# A minibinder for an Aquimarina protein, change by change

The starting design is a 75-residue minibinder that lays its first strand alongside a strand of the target, with its helices and second strand adding contacts around that pairing. The target is a carboxypeptidase regulatory-like domain-containing protein from Aquimarina, possibly just one domain of it.

Target sequence: MNKFFLIGLLCITIACGNDDDGTDNPIFCTLDVKSGLVVQVKDGIGGSPLIDGVEVIATENEYRETLLNNGIDIFYGAQERIGTYVITVSKEGYGTMTTEPIVVTKDACHVITQNLEVILEKSN

Starting binder: SLLEEIKEILREMAREGYSMEDIQAAARAGAIILLKREYGLSDEEVEEFFRNSKAAILAYRDKNGEMEFEFKLLQ

Binder residues A55, I57 and A59 form backbone hydrogen bonds with target L31, C29 and I27, respectively. All structures and outcomes here are computed predictions about the interface, not measurements. Each step tests a change against the reference, the best design so far.

## Step 1: R28→M

Q: Binder R28, in helix 2, hydrogen-bonds to the backbone of target L31 and rests against target V33. Is the R28→M variant worth pursuing for binding?

A: No, it is predicted to bind far worse. No reliable pose emerges, but methionine's side chain cannot donate that hydrogen bond, which may explain the loss.

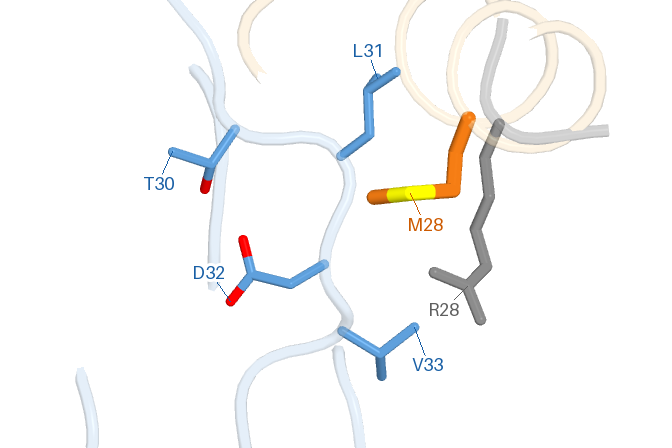
R28→M overlaid on the earlier pose, with the old side chain gray, the new one orange, and target T30, L31, D32 and V33 blue. In every panel, a dashed line is a polar contact in that particular model; the text follows the consensus of the predictions, so the two can differ.

## Step 2: A56→R

Q: Binder A56, in strand 1, touches target F28. Does A56→R improve or worsen binding?

A: It greatly worsens predicted binding, and the binder's placement becomes uncertain. A long, charged side chain probably fits poorly beside the aromatic ring.

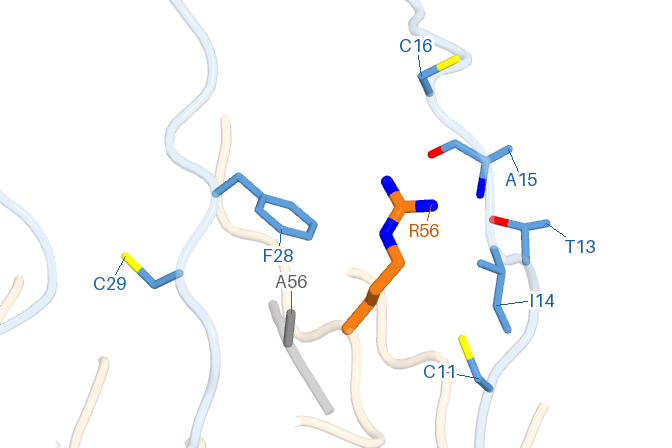
A56→R overlaid on the earlier pose, near target I14, F28 and C29.

## Step 3: I57→W

Q: Binder I57, in strand 1, pairs with the backbone of target C29 and contacts target L31. True or false: with I57→W, the binder no longer binds as well as the reference.

A: True, it is expected to bind far less well. There is no dependable pose to inspect, though tryptophan's bulk may keep the strands from pairing.

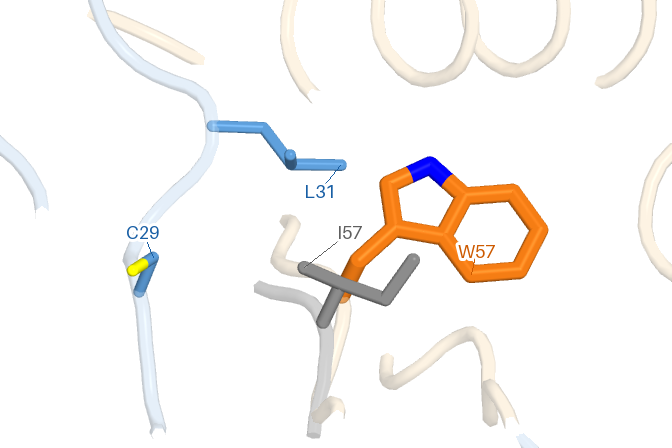
I57→W overlaid on the earlier pose, near target C29 and L31.

## Step 4: A56→E

Q: Binder A56 sets only a methyl group against target F28. In which direction does A56→E push binding?

A: Downward, in the prediction, and the pose is unresolved. Since both charges do poorly here, this strand position likely prefers something small and nonpolar.

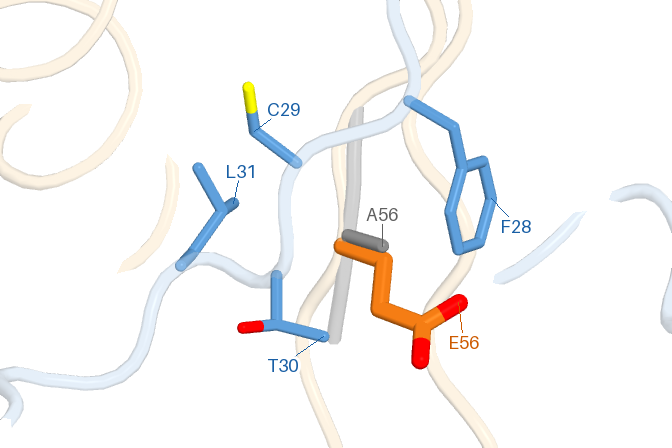
A56→E overlaid on the earlier pose, near target F28, C29, T30 and L31.

## Step 5: L74→I

Q: Binder L74, in strand 2, also leans on target F28. Quick check on L74→I: gain, loss, or wash?

A: A predicted gain, and this variant becomes the reference. Isoleucine keeps the contact. Binder E21 gains a backbone hydrogen bond with target A108, while binder Q24 meets target H110 but loses its bond to target T30 and its packing on target C109. The different branching may subtly reseat the binder.

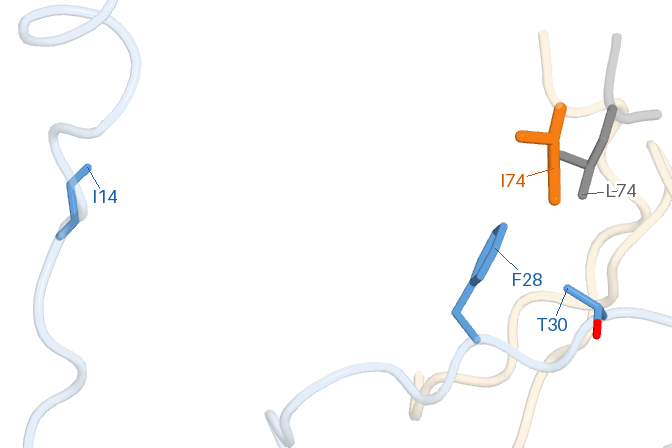
L74→I with target I14, F28 and T30.

## Step 6: E21→Q

Q: Binder E21, in helix 2, forms a salt bridge with target K106 and a backbone hydrogen bond with target A108, and lies near target E80. Is E21→Q worth pursuing?

A: Yes, it is predicted to bind better and is carried forward. Glutamine keeps the backbone bond, touches target C109, and hydrogen-bonds to both the side chain and backbone of target E80. Replacing repulsion between two acids with hydrogen bonds probably outweighs the lost salt bridge.

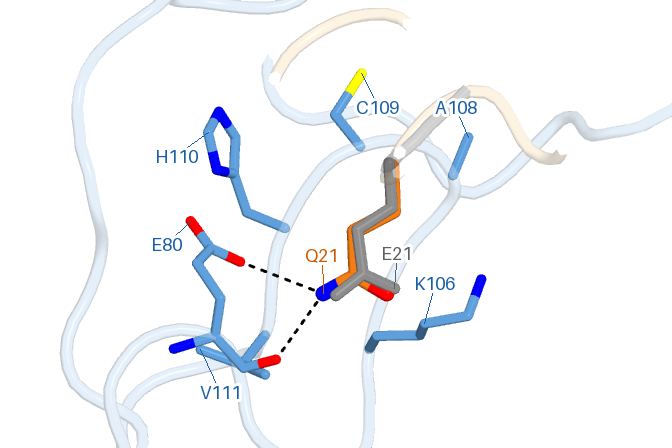
E21→Q near target E80, K106, A108 and C109, with the old binder overlaid on the new pose.

## Step 7: L58→I

Q: Binder L58, in strand 1, lies against target F28. Can you tell whether L58→I improves or worsens binding?

A: Neither; the prediction looks neutral, so the reference stands. The ring contact persists, and binder E48 now touches target F4. Either nonpolar isomer seems to serve.

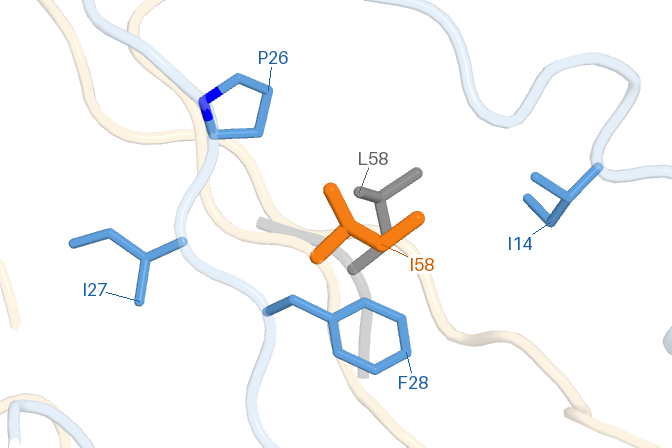
L58→I with target I14, P26, I27 and F28.

## Step 8: A59→M

Q: Binder A59, in strand 1, pairs with the backbone of target I27. True or false: A59→M weakens binding relative to the reference.

A: True, modelled binding is weaker. Methionine keeps the pairing and packs against target I27 and C29, but the pose moves. Binder M20 loses those same partners, and binder Q21 loses its bond to the side chain of target E80. The newcomer may compete with M20 for space.

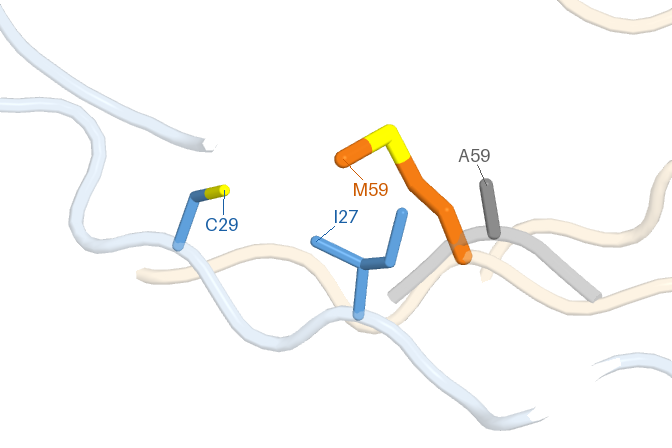
A59→M near target I27 and C29, with the old binder overlaid on the new pose.

## Step 9: F49→L

Q: Binder F49, in helix 3, contacts target F4 and I7. Which way does F49→L push binding?

A: Downward, as computed. Leucine finds no lasting partner, and contacts rearrange around binder Q21 and Q24. It probably lacks the ring's reach toward this nonpolar patch.

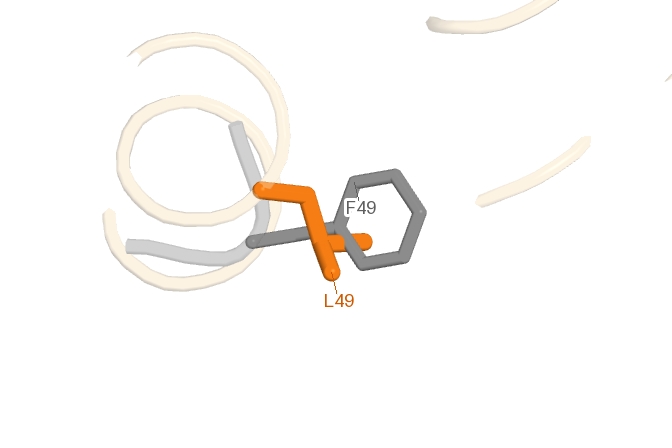
F49→L with the old binder overlaid on the new pose and no target residue near enough to draw.

## Step 10: Y39→F

Q: Binder Y39, in helix 2, rests on target I7. Is Y39→F a gain, a loss, or a wash?

A: A predicted wash, so tyrosine stays. Phenylalanine makes the same contact, suggesting that the hydroxyl adds little.

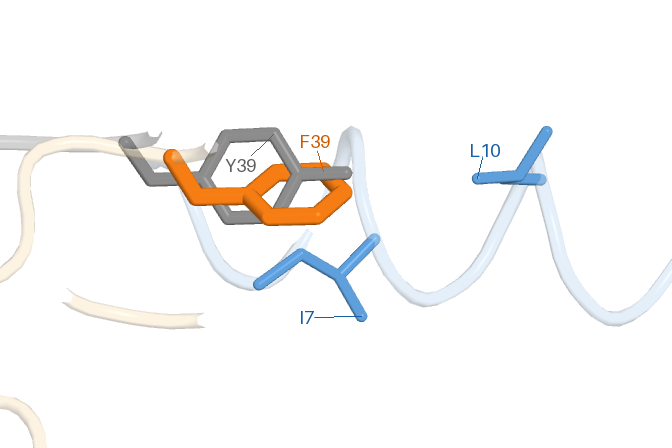
Y39→F with target I7 and L10.

## Step 11: Q21→I

Q: Binder Q21 hydrogen-bonds with target E80 and A108 and touches target C109. Is the Q21→I variant worth pursuing?

A: No, it is expected to bind worse. Isoleucine nestles against target K106, C109 and H110, but the hydrogen bonds disappear. Nonpolar packing apparently cannot replace them.

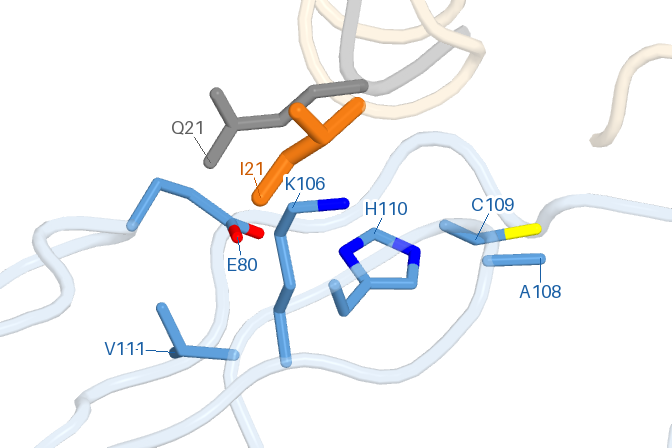
Q21→I with target E80, K106, C109 and H110.

## Step 12: A55→S

Q: Binder A55, in strand 1, both packs against target L31 and pairs with its backbone. Does A55→S improve or worsen binding?

A: It worsens computed binding. The backbone bond survives but the packing goes, and binder Q24 leaves target C109 and H110 for the backbone of target T30. A polar hydroxyl is probably a poor neighbour for leucine.

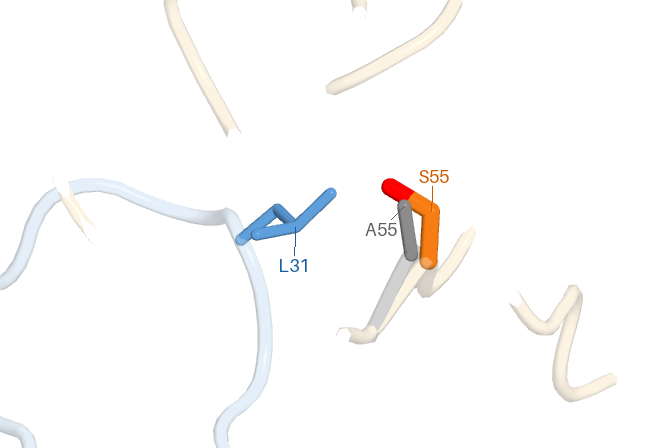
A55→S near target L31, with the old binder overlaid on the new pose.

## Step 13: L73→F

Q: Binder L73, in strand 2, only grazes target G8 and C11. True or false: with L73→F, binding falls short of the reference.

A: True, predicted binding drops. Phenylalanine makes no consistent target contact, the pose moves, binder F50 meets target L31, and binder Q24 switches hydrogen-bond partners. The larger ring may act indirectly, by disturbing the binder's own packing.

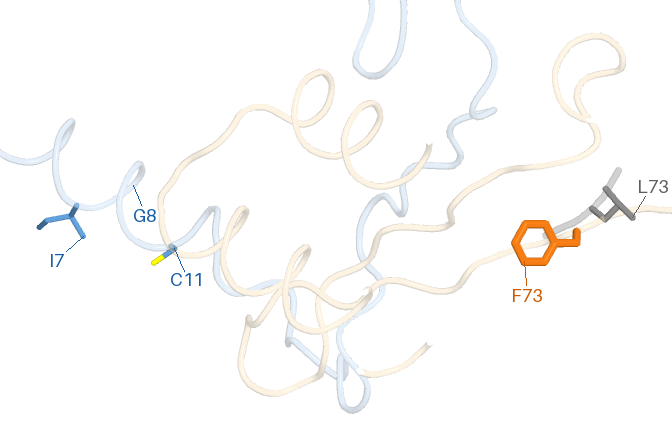
L73→F with target I7, G8 and C11.

## Step 14: Q24→A

Q: Binder Q24, in helix 2, touches target C29 and H110 and hydrogen-bonds to the backbone of target C109. In which direction does Q24→A push binding?

A: Upward, in the prediction, making this the new reference. Alanine just brushes target C29, T30 and L31, while binder Q21 gains contact with target K106. The contacts alone do not explain the gain; perhaps a smaller side chain lets the helix settle more comfortably.

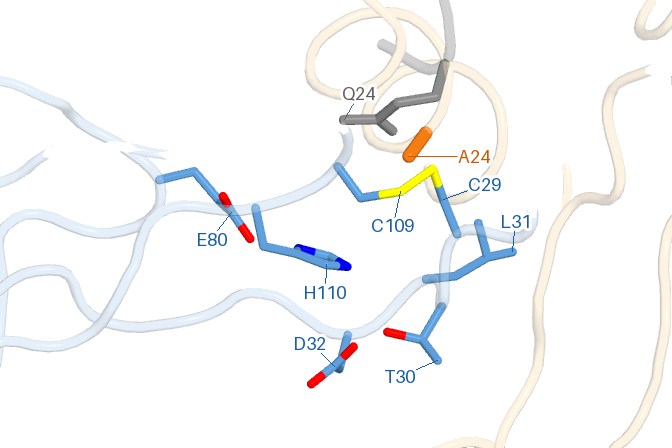
Q24→A with target C29, T30, L31, C109 and H110.

## Step 15: I74→L

Q: Binder I74 sits against target F28. Quick check on I74→L, which restores the starting residue: gain, loss, or wash?

A: A computed wash, so isoleucine stays. Leucine touches the same ring. Isoleucine's earlier advantage may have depended on binder positions 21 and 24, which have since changed.

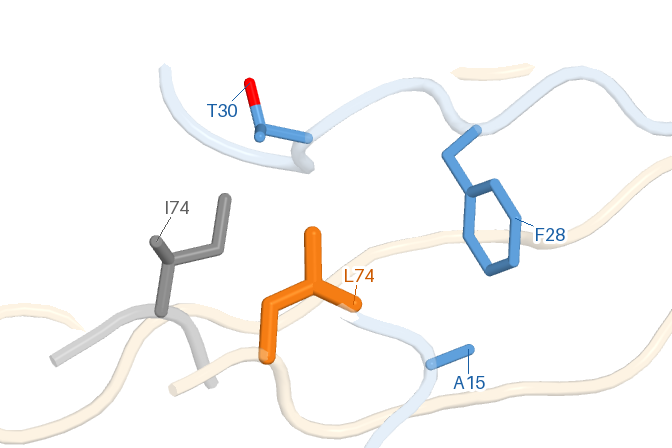
I74→L with target A15, F28 and T30.

## Step 16: Q21→W

Q: Binder Q21 now contacts target K106 and C109 and hydrogen-bonds with target E80 and A108. Is Q21→W worth pursuing for binding?

A: No, it is predicted to bind far worse. Tryptophan keeps the backbone bond to target A108 and presses against target E80, K106 and C109, but the E80 hydrogen bonds vanish and the binder shifts. Bulk likely compounds the loss of polar contacts.

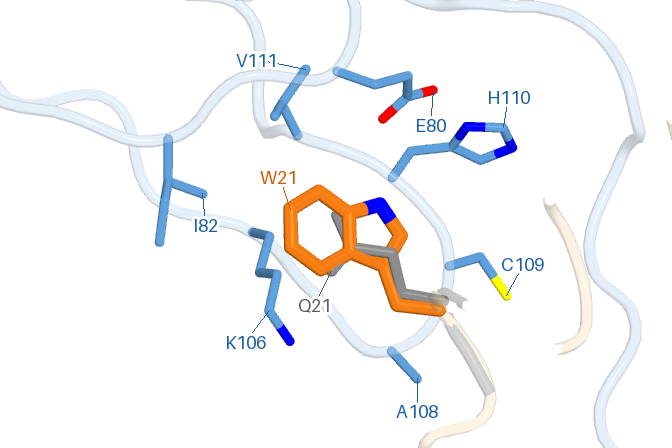
Q21→W near target E80, K106, A108 and C109, with the old binder overlaid on the new pose.

## Step 17: K72→L

Q: Binder K72, in strand 2, lies against target I14 and F28. Can you tell whether K72→L improves or worsens binding?

A: Neither; modelled binding is similar, and lysine stays. Leucine keeps only the F28 contact. As the pose moves, binder L58 leaves that ring and binder R61 gains a salt bridge with target D24, so the effects may cancel.

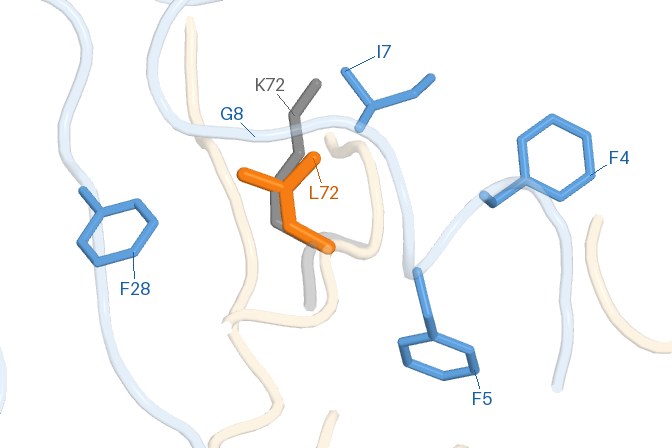
K72→L near target F4, F5, I7 and F28, with the old binder overlaid on the new pose.

## Step 18: A59→V

Q: Binder A59 meets target I27 backbone to backbone. True or false: with A59→V, the binder no longer binds as well as the reference.

A: True, it is predicted to bind far less well. Valine keeps the pairing and adds packing on target I27, and binder R61 forms a salt bridge with target D24, none of which explains the drop. With methionine also unfavourable, space may be tight, especially for branching next to the backbone.

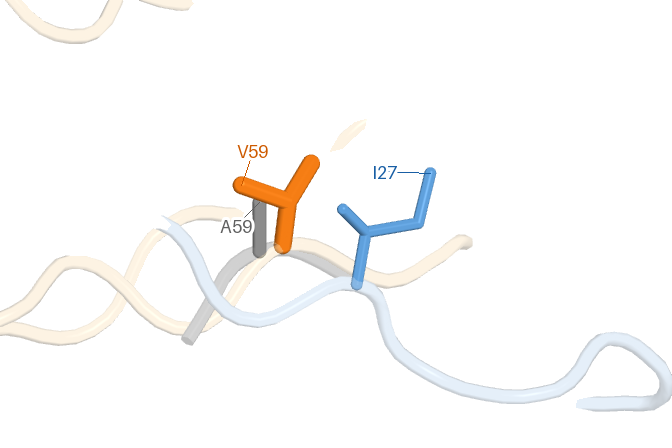
A59→V with target I27.

## Step 19: E38→V

Q: Binder E38, in helix 2, has no regular partner on the target. Which way does E38→V push binding?

A: Nowhere; predicted binding stays put, as does the reference. Valine likewise finds no partner, which probably explains the tolerance, although binder R61 gains a salt bridge with target D24.

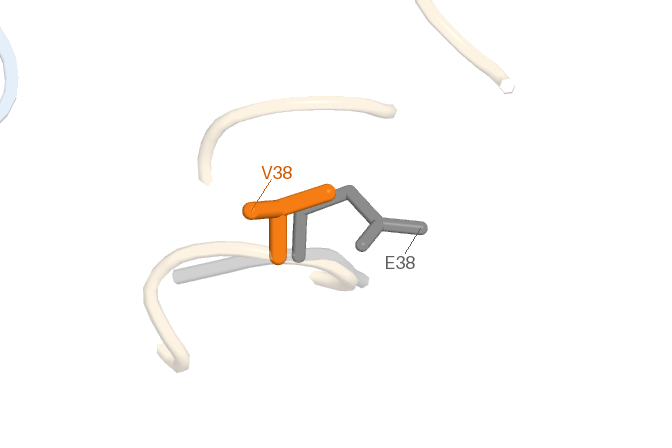
E38→V with the old binder overlaid on the new pose and no target residue near enough to draw.

## E21→Q + Q24→A + L74→I

The best design overall is the reference set in step 14. It is predicted to bind far better than the start, and its interface is modelled with confidence.

Final binder: SLLEEIKEILREMAREGYSMQDIAAAARAGAIILLKREYGLSDEEVEEFFRNSKAAILAYRDKNGEMEFEFKLIQ

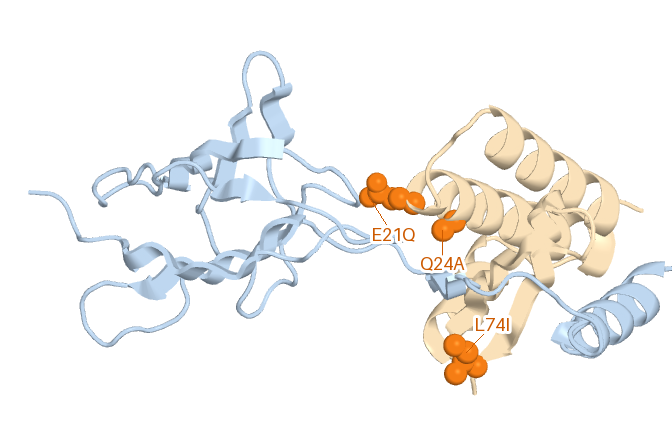
The final complex, with the target pale blue, the binder pale orange, and side chains that differ from the start as orange spheres.

## What this target wants from a binder

The predictions favor a binder strand whose positions 55, 57 and 59 pair with target L31, C29 and I27. They prefer alanine at binder positions 55, 56 and 59 and isoleucine at 57. They argue against a hydroxyl at 55, long charged residues at 56, tryptophan at 57 and larger side chains at 59. Around target F28, leucine or isoleucine serves at binder positions 58 and 74.

In the binder's second helix, the predictions favor arginine at 28 to bond with the backbone of target L31, a small alanine at 24, and glutamine at 21 to hydrogen-bond with target E80. Acidic or bulky nonpolar residues at 21 fare worse. Elsewhere on the binder, F49 and L73 are best kept, while positions 38, 39 and 72 tolerate the changes tried. Extra packing alone is a poor guide to predicted binding here, particularly when it costs hydrogen bonds or displaces a neighbour.